Engineer: The starting design is a nanobody against a PqqD family protein from Sporolactobacillus.

Target: METYYIRKKDRDTVEVEDEDSLMIIDTDVSTVTRLNGTGSQCWALLKERQSSESLARSLLTEQKQVTGDNELSRLSSDIQIFLDEMVHCGLIENEG

Starting binder: QVQLQESGGGSVQAGGSLTLSCAASGYTFSNFNMGWFRQAPGKENEGVAAISASDGSTTYADSVKGRFTISRDNAKDTVYLRMNSLKPEDTAIYYCASERAFEYEDLSLEYWGQGTQVTVSS

Co-folded model of the target and the binder:
């Protein structure tokens, strides 16, 4: 059973693009979260409920990369760690 | 909620010393590489020192090597920058930053603090 995630709807955040990165500024804190291009693509997709596997598949398809079991598995594993961190820092929530 | 709070900045005469601290909370500090960066007026952001999460290895910009020391205390979720023999060109806003590295290189997550001012008078 996959765990699903979505952006927290009650967060007041401002997004700023800077070259190849995205900065997410929570108006209540002085700390800035910075994501690279892949991280910002995950963030965009998290407007809808997503799993680590659904994100990985979407990213590989959009980047038109060759999809092998090893590439999908490695990206899914890293995305799962990323999602866990984003839950921990309060930007997304589990939707179980 | 992630917070990186720098402290220890201030004004000092050339030749003096300062120690910066950066207290982290809201994430698993020990899994993140830590670094100090600085930005002087009219200049681009410059890496100053970094310390690895994995083995504690350190790197320094050539301009500060031998004068600055980075250290971390995972029990206190804090990173430090000991600055000795300060020069006017060290004047800048100093930022604490965290980086979570991933096995797949195209993914990164960074947290940045608000900065603390260091001013070195001649």
């Amino acid at each position: 059973m996959e765990t699903y995630y979505i952006r927290k709807k009650d967060r007041d955040t401002v997004e700023v693009e800077d070259e190849d990165s995205l900065m997410i500024i929570d108006t209540d804190v002085s700390t800035v979260t910075r994501l690279n291009g892949t991280g910002s693509q995950c963030w965009a997709l998290l407007k809808e409920r997503q799993s680590s596997e659904s994100l990985a598949r979407s990213l590989l398809t959009e980047q038109k990369q060759v999809t092998g079991d090893n590439e999908l598995s490695r990206l899914s594993s890293d995305i799962q760690i990323f999602l866990d961190e984003m839950v921990h820092c309060g930007l997304i929530e589990n939707e179980g | 909620q992630v917070q990186l709070q720098e402290s220890g900045g201030g004004s000092v005469q050339a030749g003096g010393s300062l120690t910066l601290s950066c207290a982290a909370s809201g994430y698993t500090f020990s899994n993140f590489n830590m670094g100090w960066f600085r930005q002087a007026p009219g200049k681009e952001n410059e890496g100053v020192a970094a310390i690895s999460a994995s083995d504690g290895s350190t790197t320094y910009a050539d301009s500060v090597k031998g004068r600055f020391t980075i250290s971390r205390d995972n029990a206190k979720d804090t990173v430090y920058l000991r600055m000795n023999s300060l020069k006017p060109e060290d004047t800048a806003i100093y930022y604490c930053a965290s980086e979570r590295a991933f096995e797949y290189e195209d993914l990164s997550l960074e947290y940045w603090g608000q900065g603390t001012q260091v001013t070195v008078s001649s």

How does it sit?

Analyst: Mostly on CDR3. Numbering each chain sequentially, binder residues 102 to 107 lie against the target's helices, around T38, D78 and F82, and binder R100 forms a salt bridge with target E85. Binder E110 and framework W112 pair backbone to backbone with target strand residues R34 and V32. Every structure and binding effect here is a prediction, not a measurement.

Engineer: Is this binder improved by A101D, E103D and E110M, all in CDR3?

Analyst: It appears not; predicted binding worsens sharply. Position 101 has no steady contact either way, D103 keeps an acid near target D78, and M110 still holds target R34. Losing a negative charge beside that arginine may hurt, but the contacts single out no culprit.

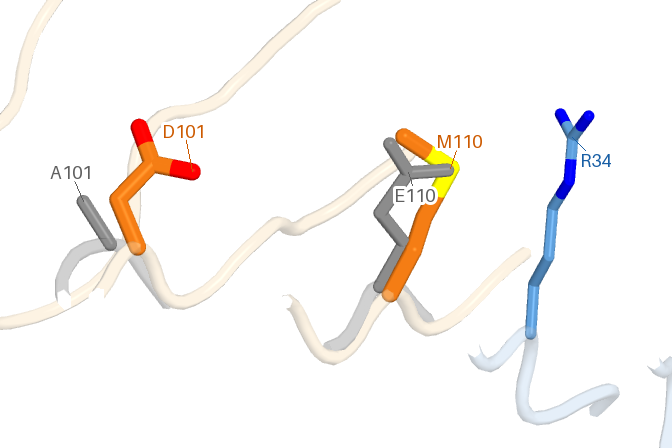
E110M and A101D with target R34, showing old side chains in gray, new ones in orange and target residues in blue. Only one of the repeated predictions is pictured each time, with dashes for its possible hydrogen bonds; some don't hold up in repeat predictions, and the text doesn't count them.

Engineer: Are G26N and Y27N in CDR1, plus Y111A in CDR3, likely to make it stickier?

Analyst: No, likely less sticky. The CDR1 positions only graze the target before and after. Alanine gives up the tyrosine's packing on target T33 and C89, and the binder's N-terminal contacts go too. The missing ring is a plausible cause, though untested alone.

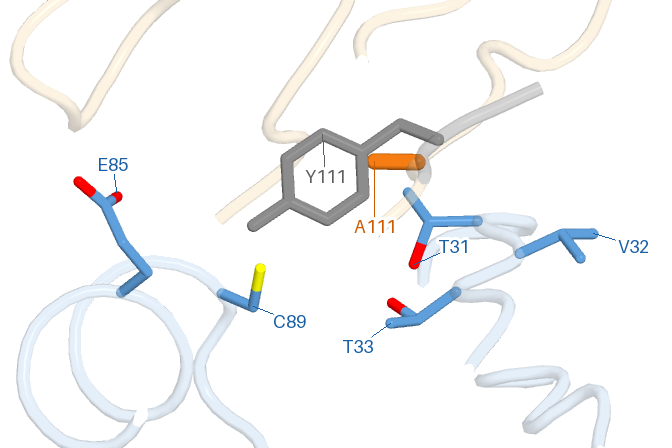
Y111A near target V32, T33 and C89.

Engineer: What is the expected affinity change for the T28H variant, in CDR1?

Analyst: An increase. Threonine only brushes target H88, whereas histidine packs against H88 and E85 and hydrogen-bonds to E85. The larger polar ring probably bridges a gap to that helix. This becomes the running best.

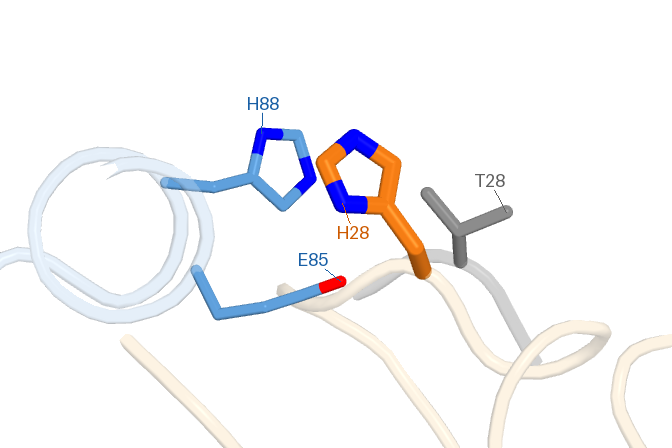
T28H with target E85 and H88.

Engineer: Characterise the binding outcome of F102Y in CDR3.

Analyst: Essentially unchanged binding, as modelled. Both rings pack on target D78, I81 and F82, and the hydroxyl finds no new partner. The running best keeps phenylalanine.

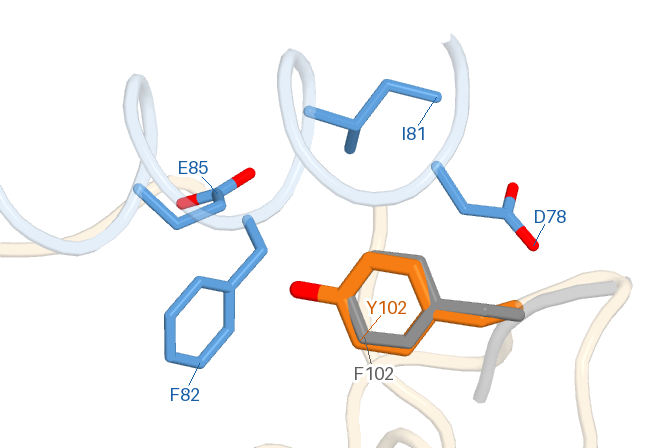
F102Y against target D78, I81 and F82.

Engineer: Does E105V in CDR3 render the binder less effective?

Analyst: No, it is predicted to be more effective. Glutamate hardly reaches target N36, while valine packs on target D78 and makes a backbone hydrogen bond to it. Binder Y104 shifts onto target R74 and D78. Shedding a negative charge may let the loop settle against that aspartate. The running best now carries H28 and V105.

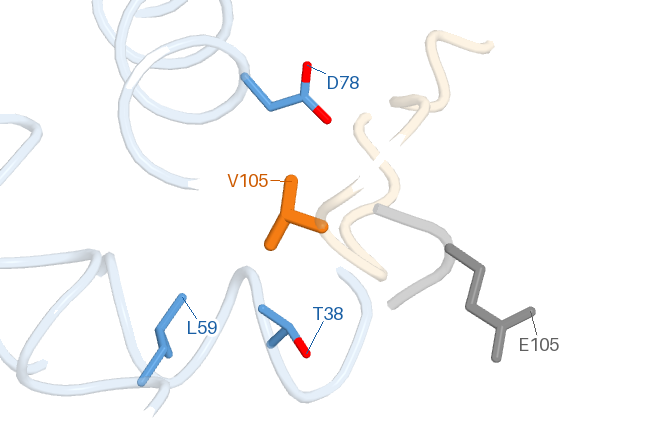
E105V near target T38, L59 and D78, with the old binder laid onto the new pose.

Engineer: Is it improved by V105Y at that same position?

Analyst: It appears not; computed binding falls steeply. Tyrosine reaches target L60, Q65 and L75 and bonds through the backbone to T38, but abandons D78. Binder Y104 also stops packing on D78. The bulky ring seems to pull the loop from its seat.

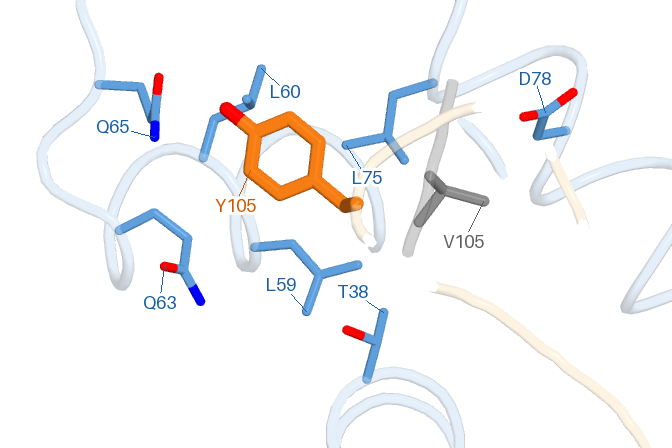
V105Y among target T38, L60, Q65, L75 and D78.

Engineer: Are H28T, V105D and E110M together likely to make it stickier?

Analyst: No, likely far less sticky. T28 loses target E85 and H88, D105 loses D78, and M110 keeps its backbone bond to R34 but no longer packs there. Both earlier gains are undone at once, so the blame can't be divided.

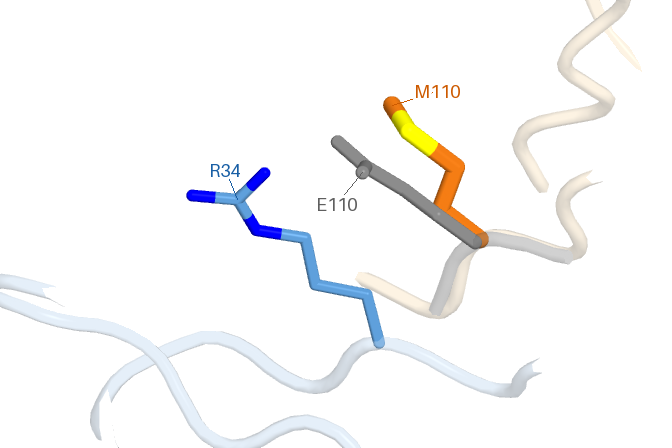
E110M beside target R34.

Engineer: What affinity change is expected for F102H?

Analyst: A decrease. Histidine touches the same target D78, I81 and F82, while binder L107 and S108 lose some packing. A smaller, more polar ring probably suits the greasy I81 and F82 less well.

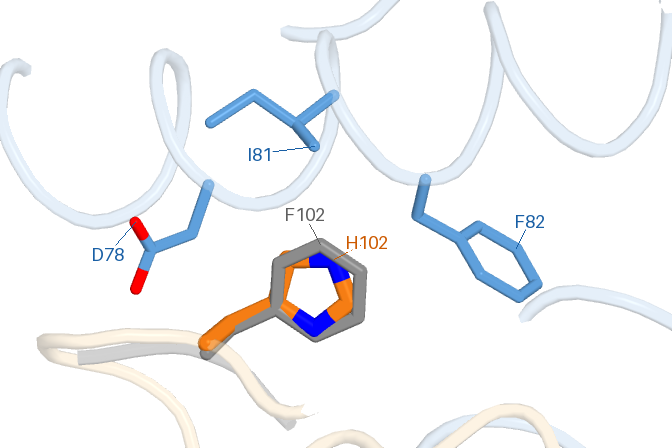
F102H against target D78, I81 and F82.

Engineer: Characterise the outcome of L107F in CDR3.

Analyst: Severely impaired binding is predicted. Phenylalanine keeps leucine's contacts with target T38, G39 and F82 and adds G37, but binder D106 and S108 rearrange around target N36. I infer that the ring crowds a space leucine already fills.

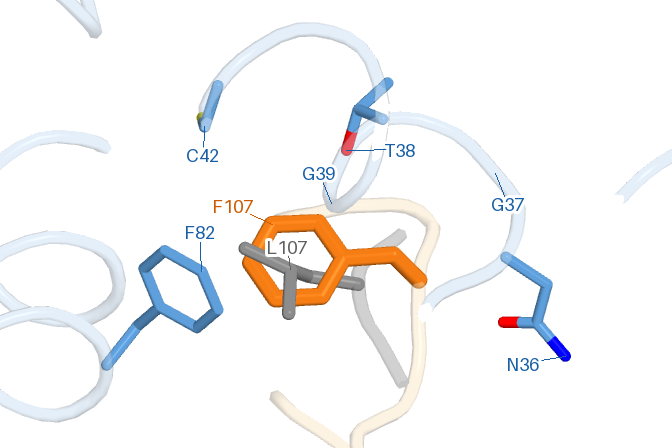
L107F among target G37, T38, G39 and F82.

Engineer: Do G26Y in CDR1, with S108N and Y111D in CDR3, render it less effective?

Analyst: Yes, much less effective in the model. Y26 gains packing on target E85, while binder H28 loses its hydrogen bond there. N108 holds target N36 as serine does. D111 bonds to target T33 but gives up C89. Disturbing H28 could matter, though no replacement is isolated.

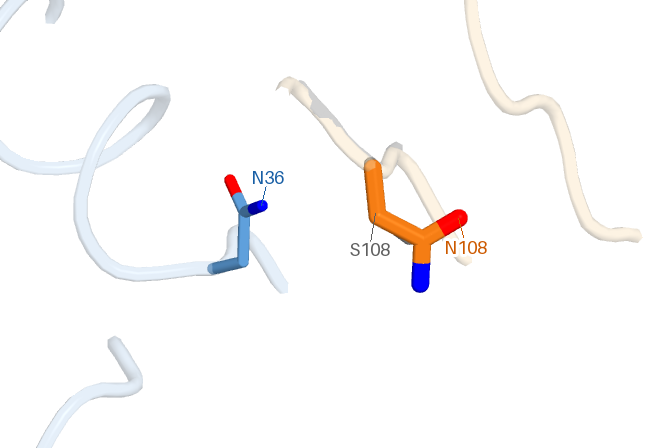
S108N beside target N36.

Engineer: Is the binder improved by F102K?

Analyst: It appears not; predicted binding worsens drastically. The model cannot place this variant reliably, so there are no new contacts to read. Presumably a flexible, charged chain is a poor substitute for a ring on target I81 and F82, even with acidic D78 nearby.

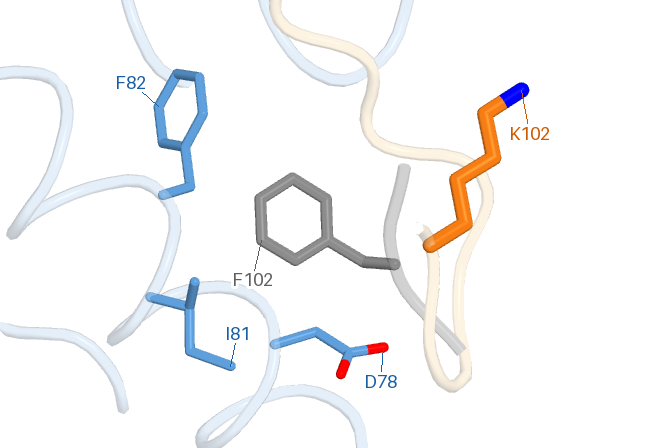
F102K with target D78, I81 and F82.

Engineer: Are H28Y in CDR1, plus R100K and F102I in CDR3, likely to make it stickier?

Analyst: No, likely much less sticky. Y28 and K100 still touch target E85, but the hydrogen bond and salt bridge are gone. I102 keeps phenylalanine's partners, yet binder residues 103 to 105 lose their backbone bonds to target D78. Any of these losses could contribute.

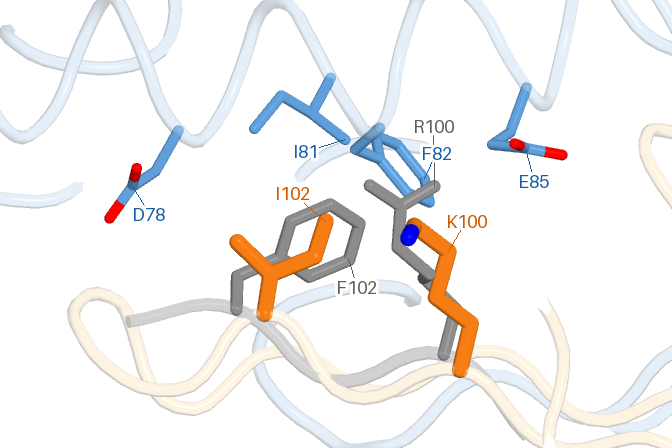
F102I and R100K with target D78, I81, F82 and E85.

Engineer: What is the expected affinity change for E110V alone?

Analyst: A large decrease. The backbone pairing with target R34 survives, but side-chain packing on it disappears, as does binder Q114's hydrogen bond to target S30. Glutamate's length and charge probably both suit the arginine, which also fits the methionine variants.

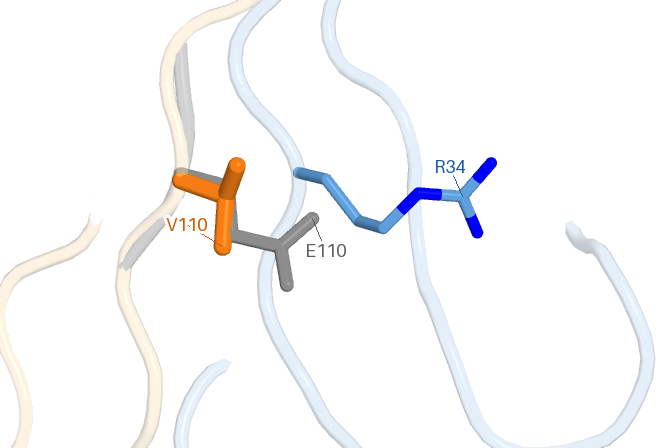
E110V beside target R34.

Engineer: Characterise the outcome of S108Y.

Analyst: Impaired binding, by prediction. Tyrosine retains serine's backbone bonds and packing with target N36, so the contacts don't explain the drop.

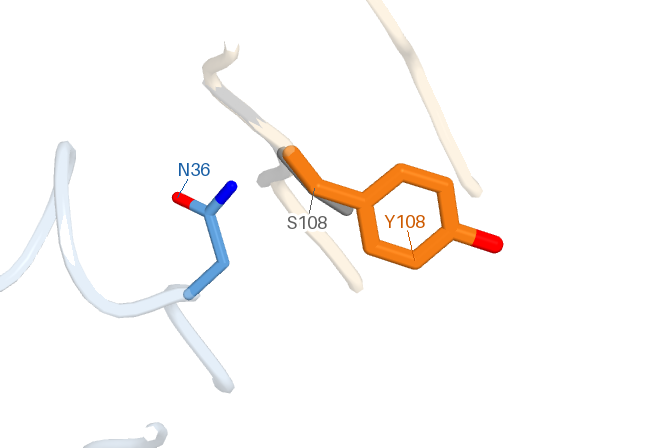
S108Y beside target N36.

Engineer: Do D106L, L109Q and Y111F, all in CDR3, render it less effective?

Analyst: Yes, far less effective as computed, and no trustworthy pose emerges. In the running best, D106 makes backbone bonds with target N36 and T38, L109 packs on L35, and Y111 on T33 and C89. Swapping polar and greasy character at 106 and 109 may unsettle the loop, but that is conjecture.

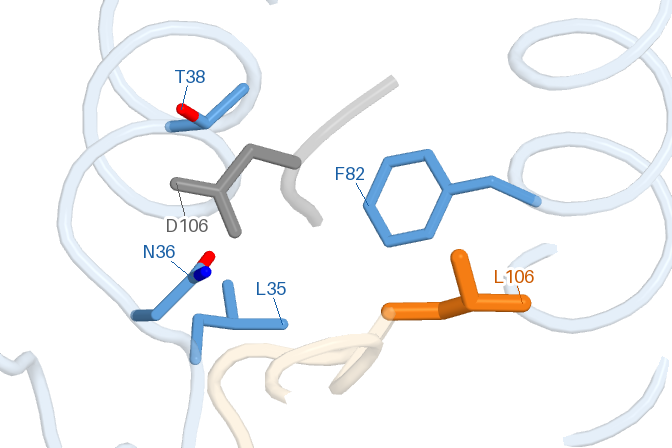
D106L near target L35, N36, T38 and F82, with the variant laid onto the earlier design's pose.

Engineer: Is it improved by F102Y, E103Q and Y111H in CDR3?

Analyst: It appears so; predicted binding strengthens. Y102 packs as phenylalanine does. Q103 keeps the backbone bond to target D78 without a negative charge, and H111 trades packing on target C89 for a hydrogen bond to T33. Binder H28 and L109 also gain contacts with target E85. F102Y alone is neutral in an earlier design, which points toward the other replacements without separating them. All three enter the running best.

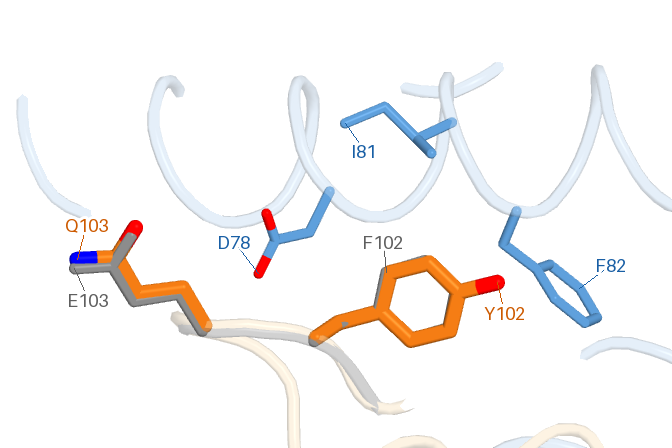
F102Y and E103Q with target D78, I81 and F82.

Engineer: Which design is best overall?

Analyst: That last variant, carrying T28H, F102Y, E103Q, E105V and Y111H. It is predicted to bind far better than the start, with a confidently modelled interface.

Final binder: QVQLQESGGGSVQAGGSLTLSCAASGYHFSNFNMGWFRQAPGKENEGVAAISASDGSTTYADSVKGRFTISRDNAKDTVYLRMNSLKPEDTAIYYCASERAYQYVDLSLEHWGQGTQVTVSS

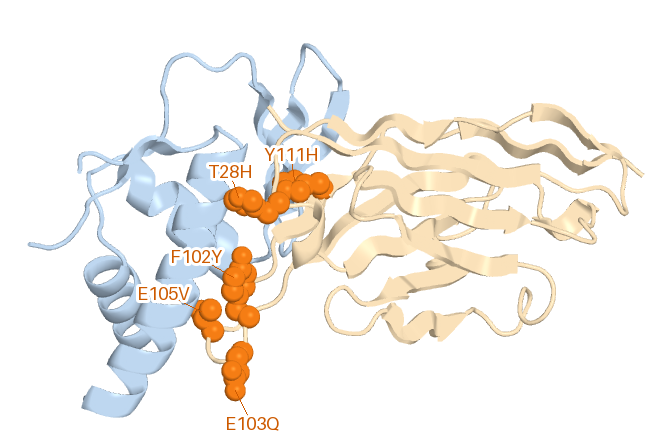
The final complex, with the target pale blue, the binder pale orange and side chains that differ from the start as orange spheres.

Engineer: So what does this target want from a binder?

Analyst: Along the helix bearing target D78, F82 and E85, the predictions favor phenylalanine or tyrosine at binder 102, a compact, uncharged valine at 105, leucine at 107 and histidine at 28. The best design also keeps R100's salt bridge to E85 and has neutral glutamine at 103, though neither is tested alone.

Along the target's strand and adjoining loop, they favor serine at binder 108 and glutamate at 110, with the backbone pairing through 108, 110 and 112 intact. Tyrosine or histidine at 111 covers target T33.

They disfavor acids at 105, histidine or lysine at 102, valine at 110, and bulky rings at 105, 107 or 108, even where a ring touches more of the target.